Biochemist: The target is a DUF3572 domain-containing protein from Sphingomonadaceae: MRPSVTNNDPSELALRALVWTLAEPERALRLLDVTGLTPSDLRARASDPAVLSATLAFLLAHEPDLIACADGLDVRPEDLARAHAALDGPTDTGDYA

Our starting antibody Fv is: VH: QVQLQQWGAGLLKPSETLSLTCAVYGVSISGEIYYWIRQPPGKGLEWIGEIWPLGGTNYNPSLKSRVTISVDTSKNQFSLKLSSVTAADTAVYYCARNDDEISKLGEFGLAIWGQGTMVTVSS VL: DIQMTQSPSSLSASVGDRVTITCRASQSIGNELNWYQQKPGKAPKLLIYAASSLQSGVPSRFSGSGSGTDFTLTISSLQPEDFATYYCQQGDVYTLTFGQGTKLEIK

Predicted starting complex, target first:
């Protein structure tokens, strides 16, 4: 069931996922470590599609975080995967279009 | 230029709820993080919390149980509520945000501040 | 939480003096350190961001340096209008933390 995804644009869902990710200090530190982003990058560029895509990629790479995030946002894990696909670079989008 | 103007009741009794509003001029509120910071008289600055685009919040752990920050995108405003106030909550309260030019560099600095609201909690 | 300790708590200096204020973080924060000036009755004013970047409109006598845990704000030739309290501030992605402040008095 995906009616909530059709009501949310991918950037909005990704930003909710980012805020969720940052709410737990250990998870937030892992995000910074994996992505190479700095705290200033996240605060300055929270709406940047590249930052939002990197956040979703981080969650997709670790199933326990992905499931917890989906539960916390009241969406399905596949909704997060779709949002990532929509925000990801043209190469990935072109492969599936 | 982006400007912040704030208002709210400046005199409260113990146990009341502090309620402040900050209006954003010159830009849509939706694209940036907005902050509340306070300063007791003669003391230093204390971050209260922040609200992210679309309503996600982050609060100072020492205040989290009493703080609510919310946004009204239709009015281009965000607000602070602090419940169960005591004399320790007497302070000047500020809203603030990053500068757009600093943001474009991927950097952070609170360059834009509201004028401040003195809130006094007395019996 | 990362704690920020400023030194000194207060100091007095004369117009023309070189003034140095330090800020120490309890753990490494890279260059994620800002400096603010605050005059009585006014909101803080951002001076320096990213440890050493000068904010637009701030006089060039202000400079910042340092990385990791130790940071310095320098006023190269103190002016009468520099009487103020100075705060360092760091923001990790979870919290924002200010130093306790340094009050600069001009003799």
């Amino acid at each position: 069931m995906r009616p909530s995804v059709t009501n949310n644009d991918p950037s909005e869902l990704a930003l909710r996922a980012l805020v969720w990710t940052l709410a737990e200090p250990e998870r937030a530190l892992r995000l910074l470590d994996v992505t190479g982003l700095t705290p200033s990058d996240l605060r300055a560029r929270a709406s940047d599609p590249a930052v939002l895509s990197a956040t979703l990629a981080f969650l997709l790479a670790h199933e326990p975080d992905l499931i917890a995030c989906a539960d916390g946002l009241d969406v399905r894990p596949e909704d997060l995967a779709r949002a990532h696909a929509a925000l990801d670079g043209p190469t990935d989008t072109g492969d599936y279009a | 230029q982006v400007q912040l103007q704030q208002w709210g009741a400046g005199l409260l009794k113990p146990s009341e709820t502090l309620s402040l509003t900050c209006a954003v001029y010159g830009v849509s509120i939706s694209g940036e993080i907005y902050y509340w910071i306070r300063q007791p008289p003669g003391k230093g600055l204390e971050w209260i919390g922040e609200i992210w685009p679309l309503g996600g919040t982050n609060y100072n752990p020492s205040l989290k149980s009493r703080v609510t920050i919310s946004v009204d995108t239709s009015k281009n405003q965000f607000s602070l509520k602090l419940s169960s106030v005591t004399a320790a909550d007497t302070a000047v309260y500020y809203c603030a945000r990053n500068d757009d030019e600093i943001s474009k560099l991927g950097e952070f600095g609170l360059a834009i501040w509201g004028q401040g609201t003195m809130v006094t909690v007395s019996s | 939480d990362i704690q920020m300790t400023q030194s000194p708590s207060s100091l007095s200096a004369s117009v023309g003096d070189r003034v140095t204020i330090t800020c120490r973080a309890s753990q490494s924060i890279g260059n994620e350190l800002n400096w603010y000036q605050q005059k009585p009755g006014k909101a803080p004013k951002l001076l320096i961001y990213a440890a050493s970047s000068l904010q637009s409109g701030v006089p060039s006598r202000f400079s910042g340096s340092g990385s990791g845990t130790d940071f310095t704000l320098t006023i190269s030739s103190l002016q009468p209008e520099d009487f103020a309290t100075y705060y360092c501030q760091q923001g990790d992605v979870y919290t924002l933390t200010f130093g306790q402040g340094t009050k600069l008095e001009i003799k």

How does it sit?

Structural biologist: Every structure and outcome here is a computational prediction, and none comes from an assay. Numbering runs sequentially along each chain, and antibody residues are marked heavy or light.

Target R43, on a short helix, forms a salt bridge with heavy E50 and hydrogen bonds with heavy Y35 and the backbone of light D92. Heavy I33, heavy F108 and light L96 pack around it. Heavy W52 and light V93 cover a hydrophobic helical surface that includes target L18, V19, L22 and L32, while light E32 hydrogen-bonds to target T38 and S40.

Biochemist: Heavy S103, in CDR-H3, rests against target A44. How does S103L alter predicted recognition?

Structural biologist: Recognition worsens sharply, and the mutant has no reliable modelled pose. Leucine probably needs more room than the space beside A44 offers.

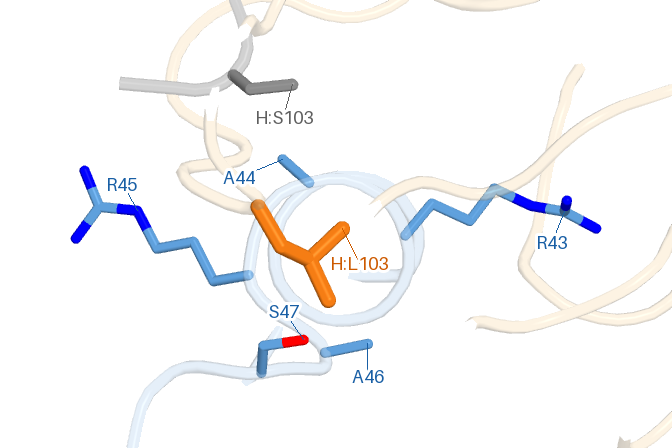
Heavy S103L is overlaid on the parent pose near target R43 to S47, with the old side chain gray, the new one orange and target residues blue. In every panel, a dashed line is a polar contact in that particular model; the text counts only contacts that most of the models share.

Biochemist: Heavy E50 in CDR-H2 pairs with target R43, and heavy F108 in CDR-H3 packs against target S40 and R43. What is the expected affinity change for E50L with F108Y?

Structural biologist: A large predicted decrease, with no dependable pose. Leucine cannot balance the arginine's charge, and tyrosine's hydroxyl may crowd the site, but this mutant cannot separate their effects.

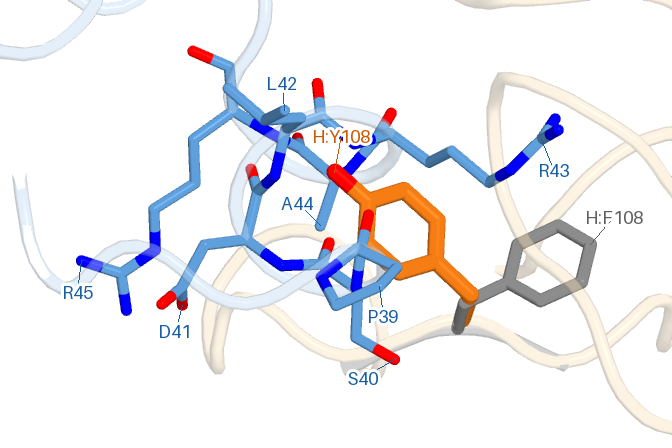
Heavy F108Y is overlaid on the parent pose beside target P39 to R45.

Biochemist: Heavy G31, in CDR-H1, only grazes target S47. Tell me plainly whether G31Y is predicted to help or harm binding.

Structural biologist: Neither, really. Tyrosine also just brushes S47, so its ring seems to find little to cover. We keep glycine.

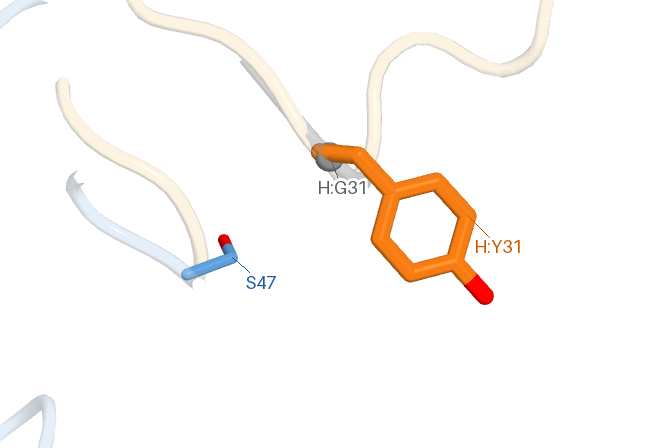
Heavy G31Y is shown with target S47.

Biochemist: Light T95, in CDR-L3, makes marginal contact with target R43. What does T95S do to modelled recognition?

Structural biologist: Recognition is essentially unchanged. Serine keeps the same faint contact, suggesting that threonine's methyl contributes little. The parent sequence stands.

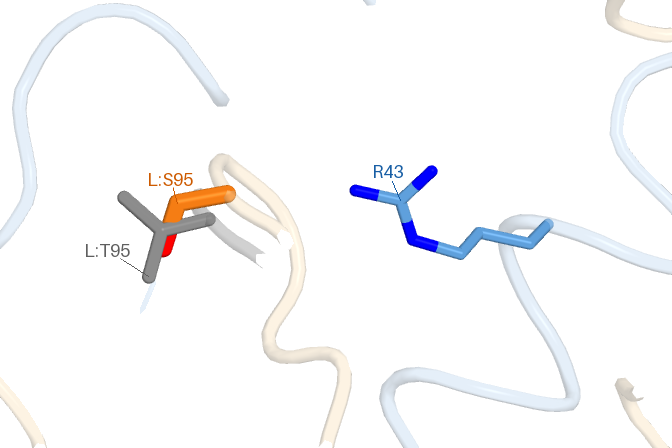
Light T95S is shown with target R43.

Biochemist: Heavy G106, in CDR-H3, skims target S40, D41, A44 and R45. What affinity change is expected for G106Y?

Structural biologist: A steep predicted decrease, and the antibody cannot be placed with confidence. Glycine probably lets the loop approach this helix more closely than an aromatic ring would allow.

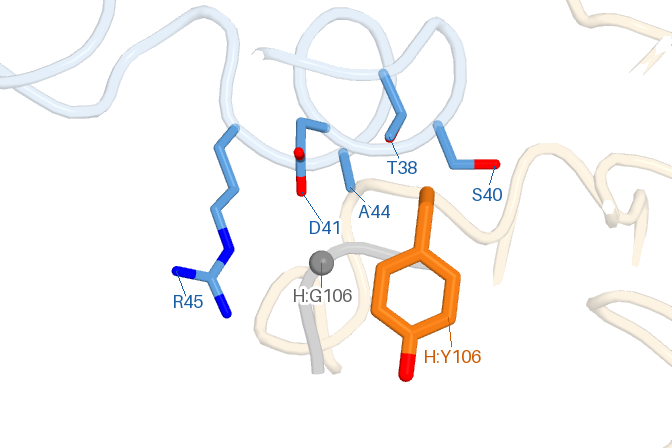
Heavy G106Y is overlaid on the parent pose near target T38, S40, D41, A44 and R45.

Biochemist: Back to heavy F108, against target S40 and R43. Does F108I alone help or harm predicted binding?

Structural biologist: It harms it badly, leaving no trustworthy pose. Isoleucine is hydrophobic too, so the likely issue is shape: a short, branched side chain cannot replace a flat ring beside the arginine.

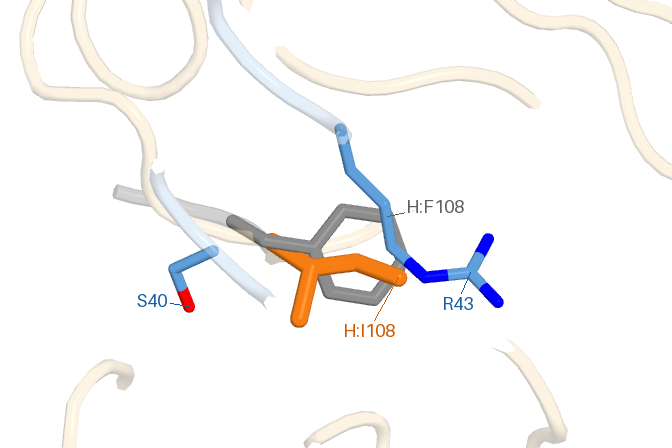
Heavy F108I is overlaid on the parent pose beside target S40 and R43.

Biochemist: Light D92, in CDR-L3, hydrogen-bonds to target R43 through its backbone. How does D92L alter predicted recognition?

Structural biologist: Recognition worsens. Leucine packs against target P39, and the backbone bond to R43 passes to light G91. Heavy P53 loses target L15, while light E32 loses its bond to target T38 and its packing on S40. The new contact apparently comes at the cost of shifting the wider interface.

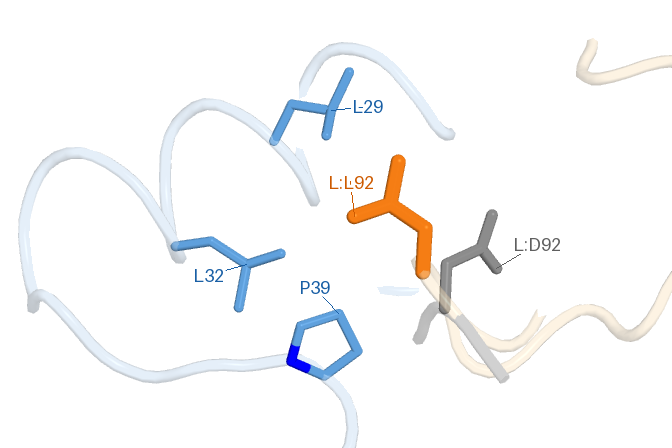
Light D92L is shown with target L29, L32 and P39.

Biochemist: Heavy E50 again, the salt-bridge partner of target R43. What is the expected affinity change for E50W alone?

Structural biologist: A large predicted decrease, with no convincing pose. Tryptophan removes the charge and adds bulk. Both mutants lacking this glutamate fare poorly, consistent with R43 needing an acidic partner.

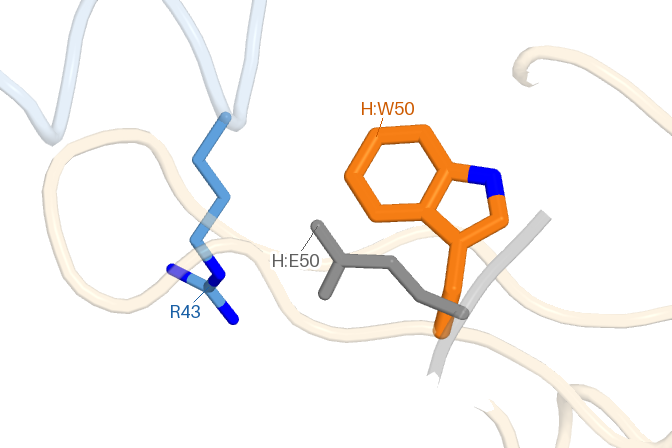
Heavy E50W is shown with target R43.

Biochemist: Heavy W52, in CDR-H2, covers target L18, V19, L22 and A46. Plainly, does W52F help or harm in the predictions?

Structural biologist: Neither, really. Phenylalanine keeps V19 and A46 and trades L18 and L22 for target L15. This hydrophobic patch seems to accept either ring, and tryptophan stays.

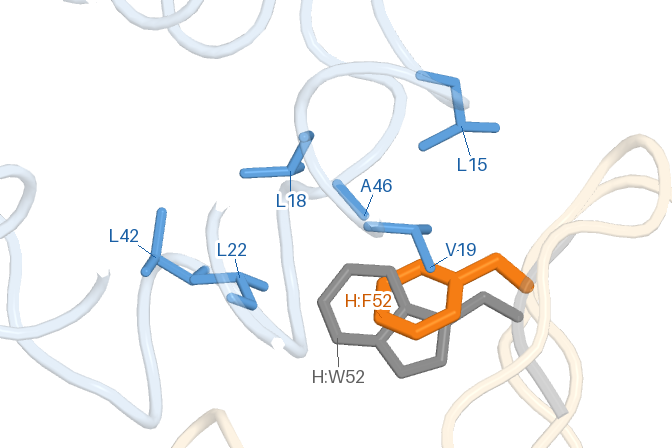
Heavy W52F is shown with target L15, L18, V19, L22, L42 and A46.

Biochemist: Light T95 lies at the fringe of target R43. How does T95Q affect modelled recognition?

Structural biologist: Recognition stays about the same. Glutamine gets no better hold on R43 than serine or threonine, so this side chain probably matters little. We retain threonine.

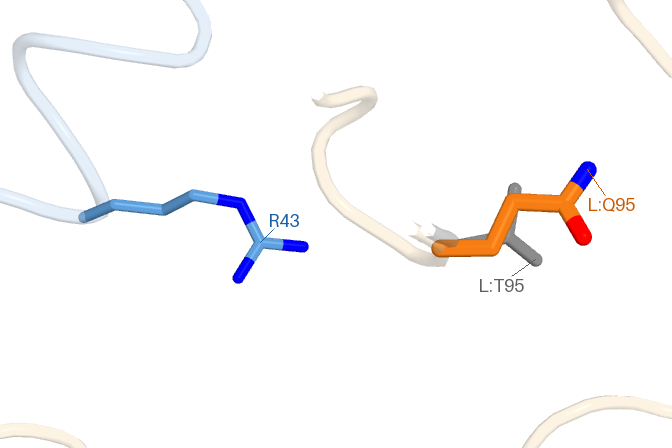
Light T95Q is shown with target R43.

Biochemist: Light E32, in CDR-L1, hydrogen-bonds to target T38 and S40, including the S40 backbone, and packs on P39 and S40. Light L96, in CDR-L3, leans on target R43. What affinity change is expected for E32D with L96I?

Structural biologist: A predicted decrease. Aspartate keeps only a hydrogen bond to S40, isoleucine still meets R43, and light V93 loses target L42. The shorter acid may lack the necessary reach, though either mutation could contribute.

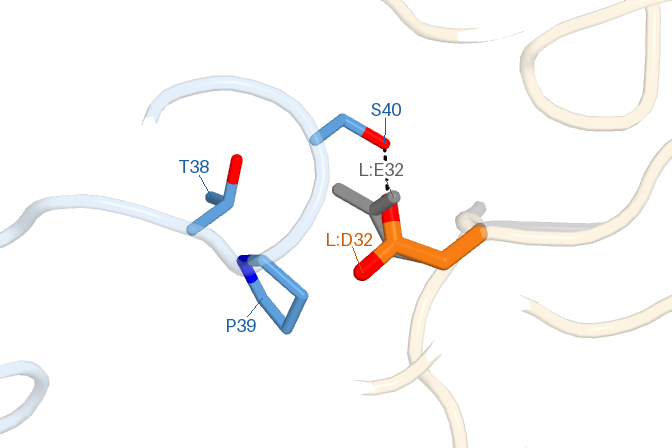
Light E32D is shown with target T38, P39 and S40.

Biochemist: Light G91, in CDR-L3, scarcely reaches target P39. Does G91I help or harm predicted binding?

Structural biologist: It helps. Isoleucine packs against P39, probably filling space that glycine leaves empty beside the proline's nonpolar ring. This mutant becomes the parent sequence.

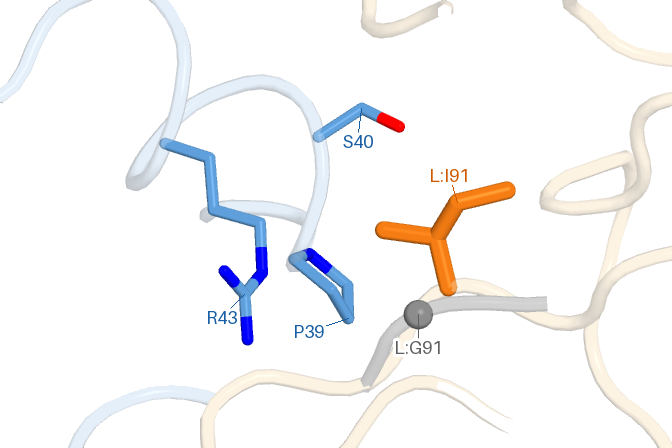
Light G91I is shown with target P39, S40 and R43.

Biochemist: In that parent, light E32 still bonds to target T38 and S40 and packs on P39 and S40. How does E32H alter predicted recognition?

Structural biologist: Recognition worsens greatly. Histidine packs on P39 but makes none of the hydrogen bonds. Together with the aspartate mutant, this suggests that the start of this helix suits a long, flexible carboxylate.

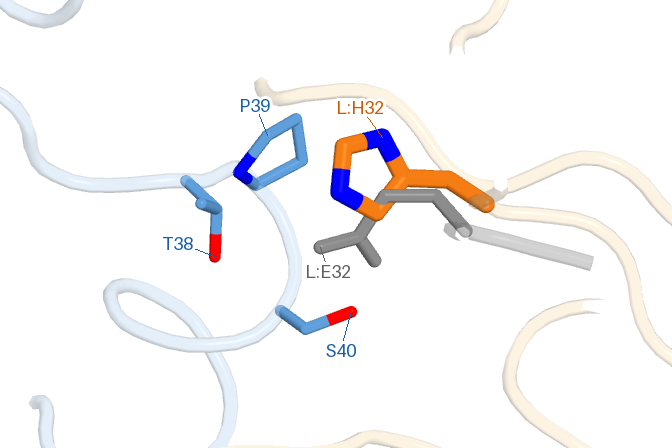
Light E32H is shown with target T38, P39 and S40.

Biochemist: Heavy L54, in CDR-H2, packs on target E12 and L15, and heavy S103 now hydrogen-bonds to the backbone of target A44. What is the expected affinity change for L54G with S103A?

Structural biologist: A predicted increase, so both enter the parent sequence. Glycine only brushes target L15 and R16, and alanine packs on A44. Elsewhere, the heavy G31 backbone bonds to target S47, heavy W52 reaches target R43, and light Y94 meets target A23. Smaller side chains may let the antibody settle closer, which fits leucine's poor showing at heavy 103, but neither mutation can be credited alone.

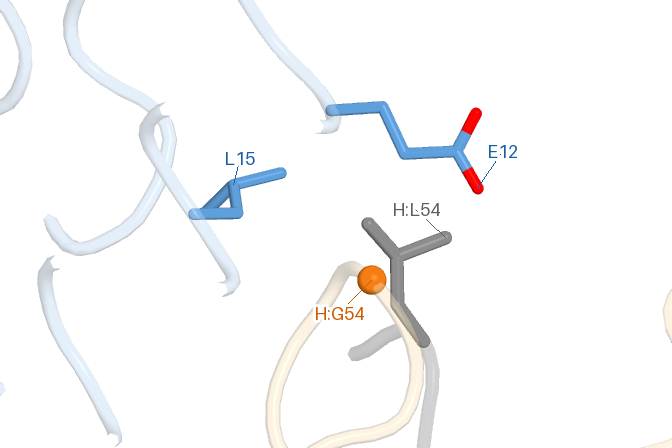
Heavy L54G is shown with target E12 and L15.

Biochemist: Heavy N58, in CDR-H2, has only a glancing contact with target V19. Tell me whether N58F is predicted to help or harm.

Structural biologist: It helps, and we carry it forward. Phenylalanine spreads over target V19, L22 and A23, a nonpolar surface that probably suits a ring better than an amide. Heavy W52 gains target L42, light Y94 gives up A23, and a backbone bond to target R43 moves from light V93 to light T95.

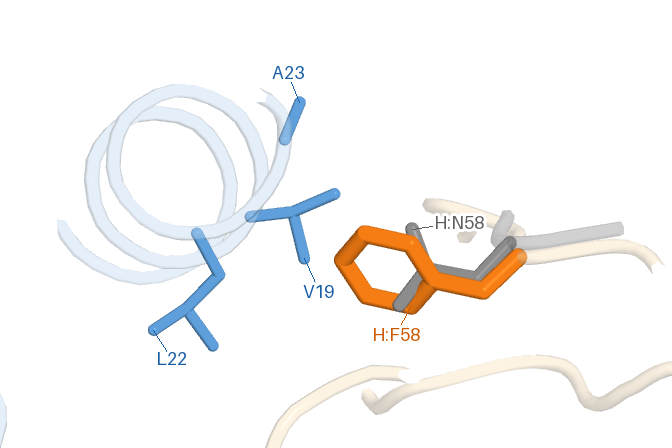
Heavy N58F is shown with target V19, L22 and A23.

Biochemist: Heavy E107, in CDR-H3, lightly touches target S40 and A44. What does E107D do to modelled recognition?

Structural biologist: Recognition is much the same. Aspartate keeps those slight contacts, so the length of this acid seems unimportant. The parent sequence is retained.

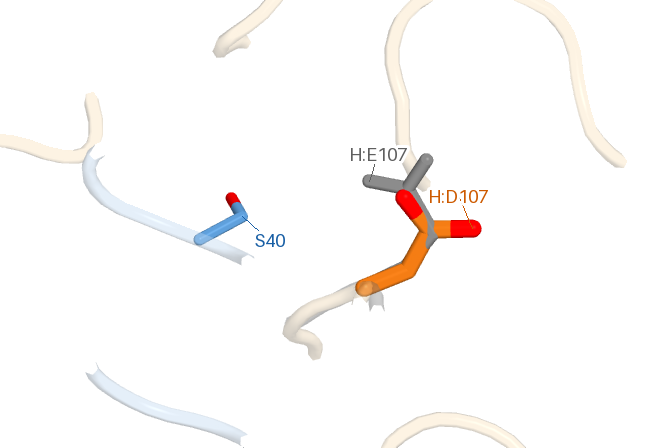
Heavy E107D is shown with target S40.

Biochemist: Which design comes out best overall?

Structural biologist: The one carrying light G91I and heavy L54G, S103A and N58F. It is predicted to bind far better than the starting design, with a confidently modelled interface.

Its sequence is: VH: QVQLQQWGAGLLKPSETLSLTCAVYGVSISGEIYYWIRQPPGKGLEWIGEIWPGGGTFYNPSLKSRVTISVDTSKNQFSLKLSSVTAADTAVYYCARNDDEIAKLGEFGLAIWGQGTMVTVSS VL: DIQMTQSPSSLSASVGDRVTITCRASQSIGNELNWYQQKPGKAPKLLIYAASSLQSGVPSRFSGSGSGTDFTLTISSLQPEDFATYYCQQIDVYTLTFGQGTKLEIK

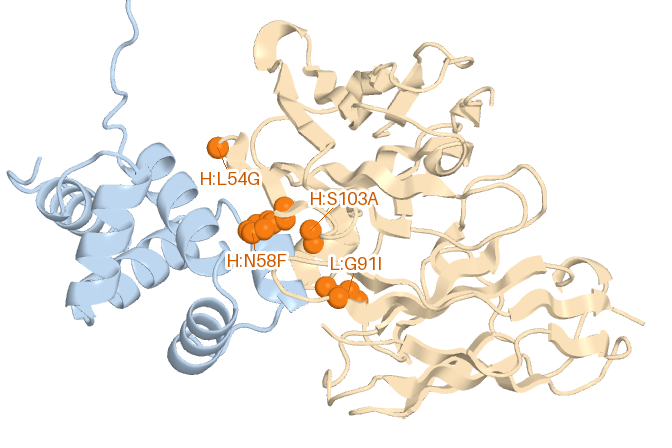
The final complex shows the target in pale blue, the antibody in pale orange and the side chains that differ from the start as orange spheres.

Biochemist: So what does this target want from a binder?

Structural biologist: The predictions favor enclosing target R43, with glutamate at heavy 50 for its charge, phenylalanine at heavy 108 alongside it, and hydrogen bonds from heavy Y35 and the CDR-L3 backbone. They favor glutamate at light 32 for target T38 and S40.

The nonpolar surfaces call for hydrophobic cover: isoleucine at light 91 on target P39, light V93 beside it, and aromatic rings at heavy 52 and 58 over the helix bearing target V19 and L22. Small residues are favored at heavy 103 and 106, where the final design packs on target A44 and makes a backbone-to-backbone bond with target D41. Glycine is accommodated at heavy 54, and the substitutions at heavy 31, heavy 107 and light 95 make little difference.

The predictions argue against bulk at heavy 103 or 106, replacing the glutamate at heavy 50 or light 32, removing the ring at heavy 108, and putting leucine at light 92.